The site considered here on the molybdopterin synthase sulfur carrier subunit from Planctomycetia poses a problem of mixed chemistry. Nonpolar side chains lie among charged and polar ones, across helical segments and a neighboring strand and loop. A binder has to bury enough of this surface to hold on, without leaving polar groups cut off from both water and a partner.

Target sequence: MTDSQSTIEVAMFAAAKALAGSDSLTIELSAGATAGEVLVQLGERCPELQGLLPACRLAVDLQYVAADHLISPGAQLALIPPVSGG

The binder is a nanobody (VHH), and its starting version cannot be placed reliably on the target.

Starting sequence: DVQLVESGGGLVQPGGSLRLSCVASGFKFRYFIMGWVRQAPGKGLEWVSDIDFFGNTHYADSVKGRFAISRDNAKNTLYLQMNRLKPEDTAVYYCARHSGGGPGGTLDDIDIAGQGTQVTVSS

A model of the two together, with the target as the first chain:
Amino acid sequence: MTDSQSTIEVAMFAAAKALAGSDSLTIELSAGATAGEVLVQLGERCPELQGLLPACRLAVDLQYVAADHLISPGAQLALIPPVSGG
Amino acid sequence: DVQLVESGGGLVQPGGSLRLSCVASGFKFRYFIMGWVRQAPGKGLEWVSDIDFFGNTHYADSVKGRFAISRDNAKNTLYLQMNRLKPEDTAVYYCARHSGGGPGGTLDDIDIAGQGTQVTVSS
């Protein structure tokens, strides 16, 4: 068994929560996955998010990260949509 | 070693078409927002178009309806189809990688660009 994937939960807030219809989504990640891969997997899991995701930021353990940030097992992930007044 | 290599530029008459290509290496292309910027002679950089990792596209008003951006993630290649070219489209066109997250349509998010390919639209 080539077990190089794990599941991880991503908390959903604001517009992301509304589009996903849930407080969180669970996705599968390969070993060595990055924050950019999390965004892609969220869009594949929930196509309704695809229009929003490129503008979102991922928080890892309460810190915003760049797309190339490696995701550790057990990390606390949250999808933070852009803040808009309009 | 991150590289973006543009090709496909040239001399074309007004009304003509060109297709630009950009081959990417040294990073996981499919996970990045990619785009095109251009610099006309004696002018600053101008954002042209971008495409995100789900295939959603955006265009500057000056090219909308005439240019089409696309990507082939299997070949790590970004494309720009340019139709109905005008003299004002004359510029060096640069392939650009975005750092991620943001409103799009700006130069501020570009972290890497290629060396550029010249497009000249002239009678």
């Amino acid at each position: 068994m080539t077990d190089s994937q794990s599941t991880i939960e991503v908390a959903m807030f604001a517009a992301a929560k509304a589009l996903a219809g849930s407080d969180s989504l669970t996705i599968e990640l390969s070993a060595g996955a990055t924050a950019g891969e999390v965004l892609v997997q969220l869009g594949e899991r929930c196509p309704e998010l695809q229009g929003l995701l490129p503008a979102c930021r991922l928080a890892v353990d309460l810190q915003y990260v760049a797309a190339d940030h490696l995701i550790s097992p057990g990390a606390q992930l949250a999808l933070i949509p852009p803040v808009s007044g309009g | 070693d991150v590289q973006l290599v543009e090709s496909g530029g040239g001399l074309v008459q007004p009304g003509g078409s060109l297709r630009l290509s950009c081959v990417a290496s040294g990073f996981k292309f499919r996970y990045f927002i990619m785009g095109w910027v251009r610099q006309a002679p004696g002018k600053g950089l101008e954002w042209v178009s971008d495409i995100d990792f789900f295939g959603n596209t955006h265009y500057a008003d000056s090219v909308k309806g005439r240019f089409a951006i696309s990507r082939d993630n299997a070949k790590n290649t970004l494309y720009l189809q340019m139709n109905r070219l005008k003299p004002e489209d004359t510029a060096v066109y640069y392939c650009a990688r975005h750092s991620g997250g943001g409103p799009g349509g700006t130069l501020d998010d570009i972290d890497i660009a290629g060396q550029g390919t010249q497009v000249t639209v002239s009678s």

All structures here are modeled, and every statement about binding is a prediction drawn from the modeled interface, not a measurement. Residues are numbered sequentially along each chain, not by an antibody scheme. Each design makes one mutation in the template, meaning the best nanobody so far, and is compared with it.

## Design 1: Asp52→Ser

Asp52 lies in the nanobody's second binding loop, CDR2, and its contacts are unknown because the starting complex is so uncertain. With serine in its place, predicted affinity is higher, and this design becomes the template. Ser52 rests against the target's Pro54. A carboxylate is costly to bury beside a nonpolar proline ring, so a small, neutral side chain probably lets the loop approach more easily.

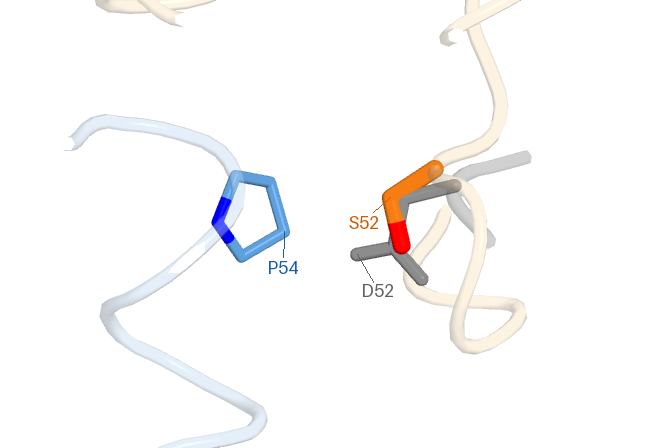
Asp52→Ser is shown with the old side chain in gray, the new one in orange and the target's Pro54 in blue. Here and below, any dashes link polar atoms that lie close in one sampled model; the discussion ignores those that don't recur across predictions.

## Design 2: Gly101→His

Histidine replaces Gly101, a residue of the third binding loop, CDR3, that only grazes the target's Pro54, Cys56 and Arg57. Predicted affinity falls, and the template keeps its glycine. His101 lies against the target's Leu39, away from the glycine's partners. That contact may not repay the cost of rearranging the loop or of partly burying a polar ring.

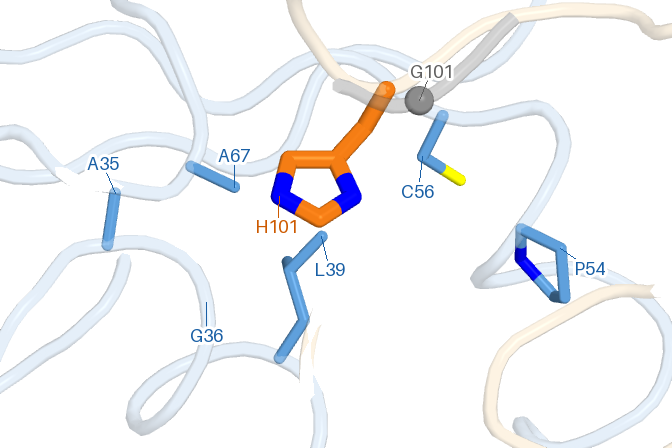
Gly101→His is shown with target residues including Leu39, Pro54 and Cys56.

## Design 3: Ile33→Ala

Ile33, at the end of the first binding loop, CDR1, presses against the target's Pro54. Shortening it to alanine is expected to reduce affinity greatly, so the mutation is dropped. The nanobody no longer has a dependable position on the target. A methyl group probably cannot reach the proline as isoleucine does, which would leave a gap in the interface.

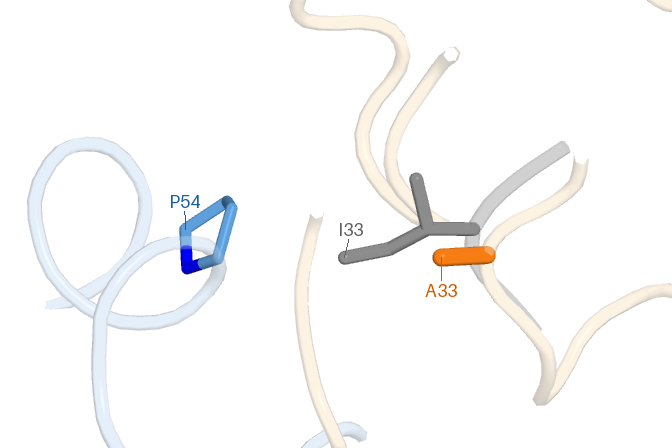
Ile33→Ala appears beside the target's Pro54.

## Design 4: Phe53→Trp

Phe53 of CDR2 covers a nonpolar patch formed by the target's Leu39, Val40, Leu53 and Pro54. When it becomes tryptophan, predicted affinity rises, and the mutation is carried forward. Trp53 meets the same target residues. The gain therefore seems to come from fuller coverage of the existing patch by the broader indole ring.

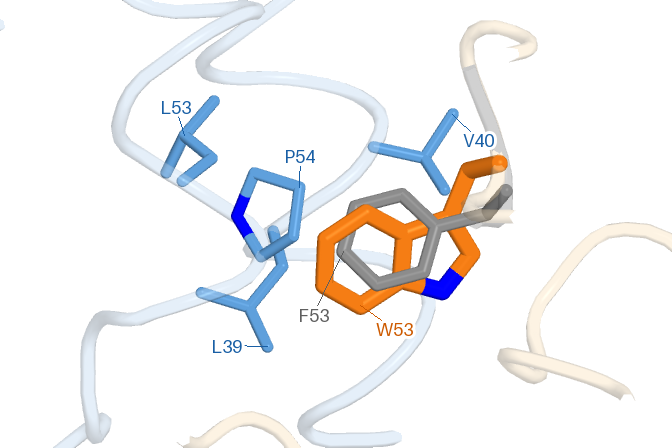
Phe53→Trp is drawn with the target's Leu39, Val40, Leu53 and Pro54.

## Design 5: His58→Tyr

This design puts tyrosine in place of His58, which flanks CDR2 and has no consistent contact with the target. Predicted binding is stronger, and Tyr58 joins the template. The new ring brushes the target's Gly51 and Pro54, while a backbone hydrogen bond between the nanobody's Gly102 and the target's Pro54 disappears. Tyrosine's longer reach may help at the rim, but such light contact, set against a lost hydrogen bond, does not clearly explain the gain.

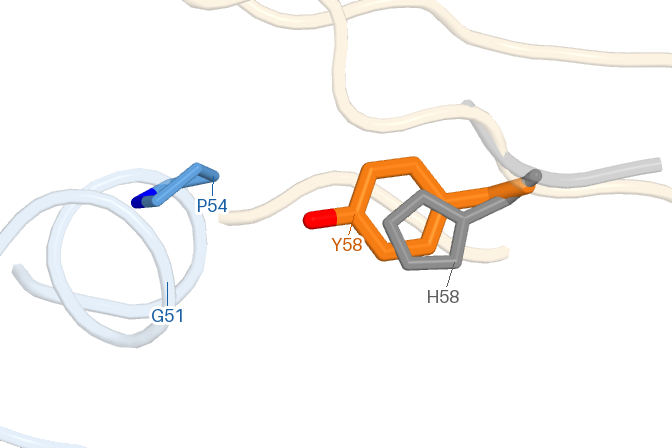
His58→Tyr is shown alongside the target's Gly51 and Pro54.

## Design 6: Tyr31→Ile

Tyr31 in CDR1 lies along a target helix at Gly36, Glu37 and Val40. With isoleucine here, predicted affinity decreases sharply, and the template is unchanged. The modeled complex becomes too uncertain to assign contacts. A flat ring can lie close to a helix where glycine leaves the backbone exposed, and the shorter, branched isoleucine probably cannot match that fit.

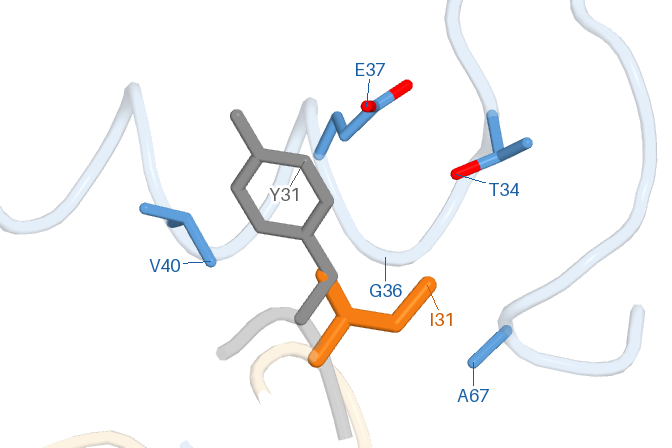
Tyr31→Ile is seen with target residues including Gly36, Glu37 and Val40.

## Design 7: Phe32→Asp

The nanobody's Phe32, which leans on Ala67 in a target loop, is changed to aspartate. Predicted binding is much weaker, so phenylalanine stays. Asp32 keeps only a glancing contact with Ala67. Loss of the ring's nonpolar surface is a likely cause, and a negative charge near the target's Asp68 may add to the penalty.

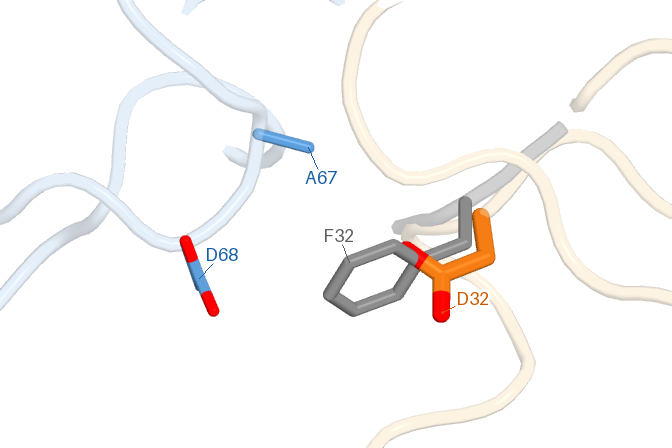
Phe32→Asp is shown with the target's Ala67 and Asp68.

## Design 8: Gly104→Pro

Gly104 in CDR3 makes no lasting contact with the target. Replacing it with proline is expected to enhance affinity, and this design becomes the template. Pro104 settles against the target's Pro54, while the nanobody's Pro103 shifts from that residue to the target's Ala55. The backbone of the nanobody's Gly101 also gains a hydrogen bond to the target's Arg57. Proline restricts the backbone and adds a nonpolar ring, so it may both steady the loop and improve its fit.

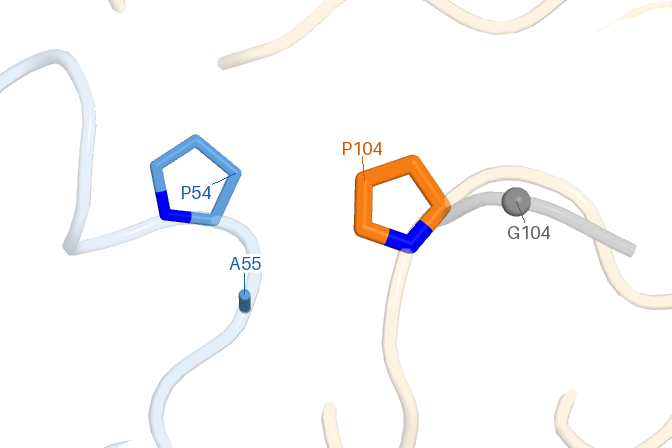
Gly104→Pro appears with the target's Pro54 and Ala55.

## Design 9: Ile33→Leu

Here the nanobody's Ile33, still in contact with the target's Pro54, is exchanged for its isomer leucine. Predicted affinity is far lower, and isoleucine is retained. No reliable binding arrangement emerges. Since leucine keeps the size and nonpolar character that alanine reduced, the two results together suggest that shape matters, particularly isoleucine's branch next to the backbone.

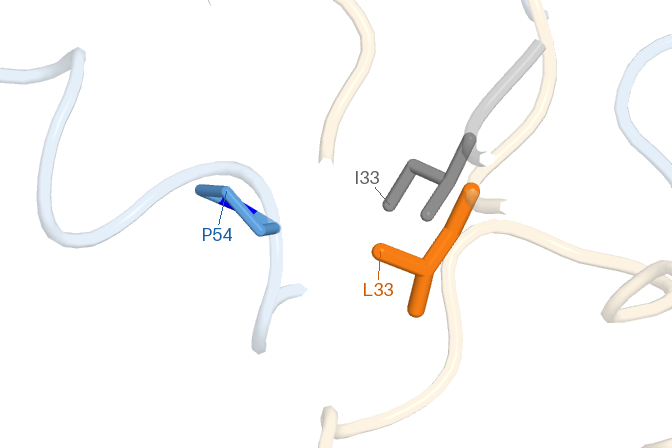
Ile33→Leu is drawn next to the target's Pro54.

## Design 10: Phe54→Ile

Phe54 of CDR2 sits against the target's Val40, Gly43, Gln50 and Leu53. On mutation to isoleucine, predicted affinity falls steeply, and the design is set aside. Its position on the target is unresolved. Nonpolar character alone is apparently insufficient, perhaps because it takes a long, flat ring to span these helical segments and lie close over Gly43.

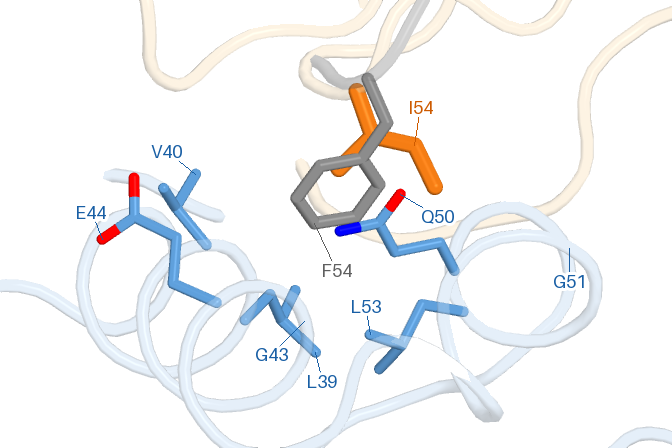
Phe54→Ile is overlaid on the template's pose, with target residues including Val40, Gly43, Gln50 and Leu53.

## Design 11: Trp53→Ile

Isoleucine now replaces the nanobody's Trp53, which covers the target's Leu39, Val40, Leu53 and Pro54. The mutation is expected to reduce affinity by a wide margin, and the template keeps tryptophan. The model offers no trustworthy placement for this variant. Isoleucine probably covers too little of the patch, in keeping with the earlier advantage of tryptophan over phenylalanine.

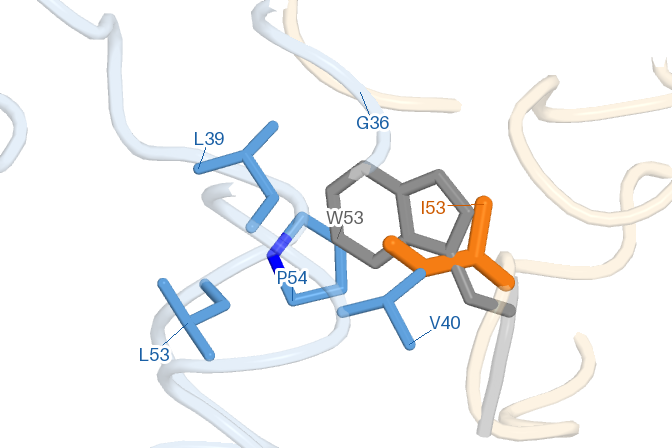
Trp53→Ile is shown among the target's Gly36, Leu39, Val40, Leu53 and Pro54.

## Design 12: Phe54→Glu

This mutation puts glutamate where the nanobody's Phe54 meets the target's Val40, Gly43, Gln50 and Leu53. Predicted binding is far weaker, and Phe54 remains. The complex again lacks a well-defined arrangement. Like isoleucine, glutamate removes the aromatic ring, which may be enough to explain the loss. It would also bring a charge onto a largely nonpolar surface near the target's Glu44.

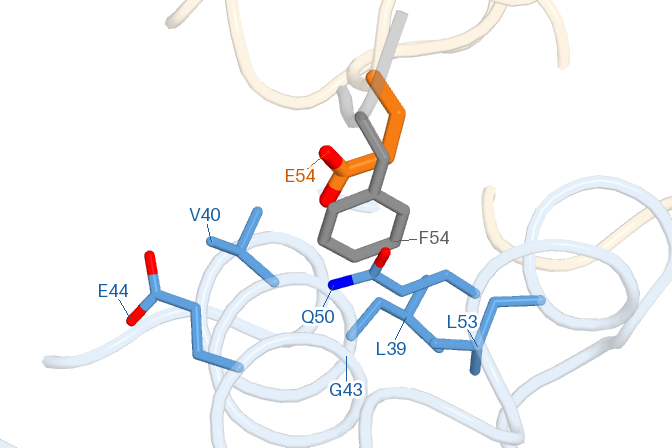
Phe54→Glu is pictured with target residues including Val40, Gly43, Glu44, Gln50 and Leu53.

## Design 13: Thr106→Asn

Thr106, a CDR3 residue with no regular partner on the target, becomes asparagine. Predicted affinity decreases, so the mutation is not kept. Asn106 makes only faint contact with the target's Arg57, but the interface changes elsewhere. The nanobody's Gly102 gains backbone hydrogen bonds to the target's Pro54 and Cys56, and its Tyr58 closes onto Pro54. Meanwhile, its Pro103 and Pro104 lose their respective contacts with the target's Ala55 and Pro54. Threonine may support a loop shape whose proline contacts are worth more than the interactions that replace them.

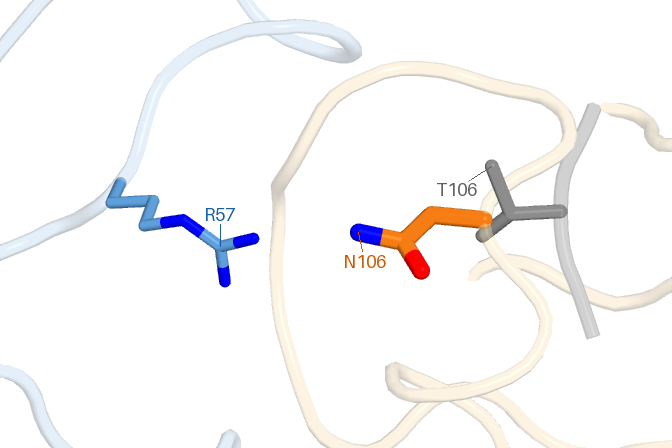
Thr106→Asn is shown with the target's Arg57.

## Design 14: Trp53→Tyr

Tyrosine takes the place of the nanobody's Trp53 over the target's Leu39, Val40, Leu53 and Pro54. Predicted affinity is lower, and tryptophan stays in the template. Tyr53 still lies against Leu39 and Val40, but trades the remaining nonpolar contacts for a hydrogen bond to the backbone of the target's Leu53. The nanobody's Phe32 also gains contact with the target's Asp68. These additions apparently do not make up for the reduced coverage, although keeping an aromatic ring costs less than switching to isoleucine.

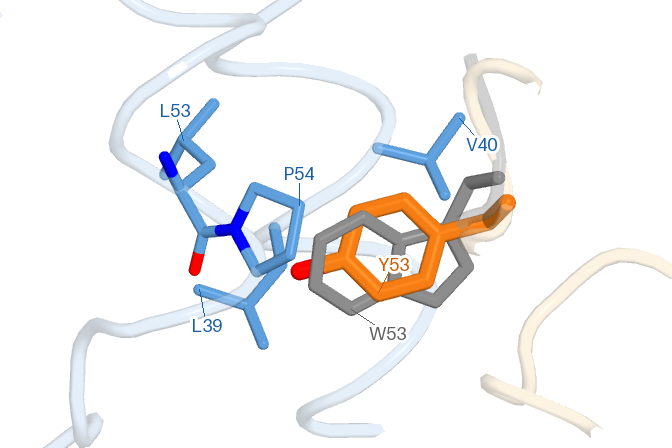
Trp53→Tyr appears with the target's Leu39, Val40, Leu53 and Pro54.

## Design 15: Ser52→Arg

The nanobody's Ser52, tucked against the target's Pro54, is changed to arginine. Predicted affinity falls a long way, and serine is retained. The variant has no convincing placement, as was true of the starting design with aspartate here. Because side chains of either charge fare worse than serine, the position probably has little room or little tolerance for buried charge.

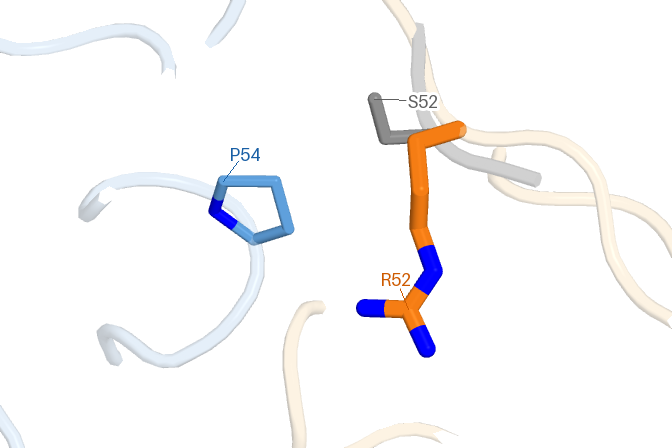
Ser52→Arg is drawn beside the target's Pro54.

## Design 16: Gly101→Leu

In the current template, the backbone of Gly101 forms a hydrogen bond to the target's Arg57. With leucine at this position, predicted affinity increases, and the mutation is adopted. Leu101 gives up that bond and nestles against the target's Tyr64, Val65 and Ala66, while the nanobody's Phe32 extends its contact to the target's Asp68. Burying this additional nonpolar surface probably outweighs the lost bond. Histidine's earlier result may thus reflect polarity or shape more than bulk, though it comes from a different template, without Pro104.

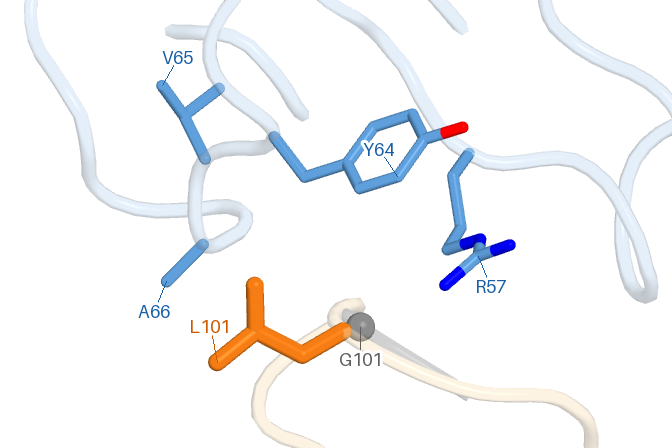
Gly101→Leu is shown with the target's Arg57, Tyr64, Val65 and Ala66.

## The resulting nanobody

Design 16 is the best overall, combining Asp52→Ser, Phe53→Trp, His58→Tyr, Gly101→Leu and Gly104→Pro. Its predicted binding is far stronger than that of the starting nanobody, and its interface is modeled with confidence.

Final sequence: DVQLVESGGGLVQPGGSLRLSCVASGFKFRYFIMGWVRQAPGKGLEWVSDISWFGNTYYADSVKGRFAISRDNAKNTLYLQMNRLKPEDTAVYYCARHSGLGPPGTLDDIDIAGQGTQVTVSS

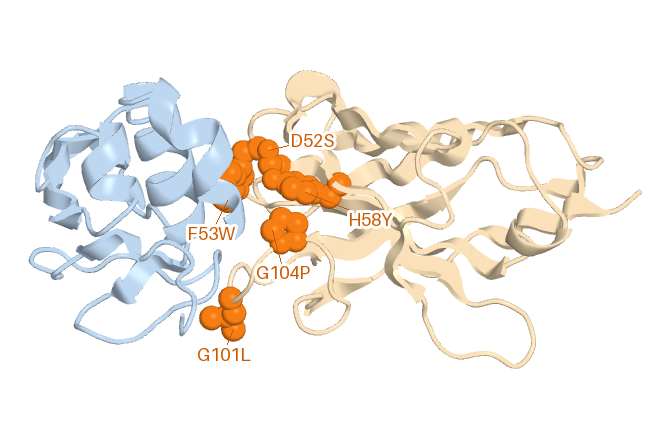
The whole final complex is shown with the target in pale blue, the nanobody in pale orange and the side chains that differ from the start as orange spheres.

## What this target wants from a binder

The predictions favor aromatic side chains against the target's helices. The nanobody's Tyr31, Trp53 and Phe54 gather around the target's Val40, and isoleucine at any of these positions greatly lowers predicted affinity. At binder position 53, the broad tryptophan ring is preferred to both phenylalanine and tyrosine.

Around the target's Pro54, the predictions favor a close fit of shape: isoleucine at binder position 33, a small neutral serine at 52 and proline at 104, with Pro103 against the neighboring target residue Ala55. Tyr58 and Thr106 are also preferred in the binder, although their effects may be indirect.

Along the target's loop from Tyr64 to Asp68, the favored binder residues are the nonpolar Leu101 and Phe32. The final model also has a salt bridge from the nanobody's Arg97 to the target's Asp68 and a backbone hydrogen bond from its Ser99 to the target's Ala67, but no mutation tests either.

The predictions argue against charge at binder positions 32, 52 and 54, against shortening or rebranching Ile33, and against giving up close nonpolar contact for the sake of extra hydrogen bonds.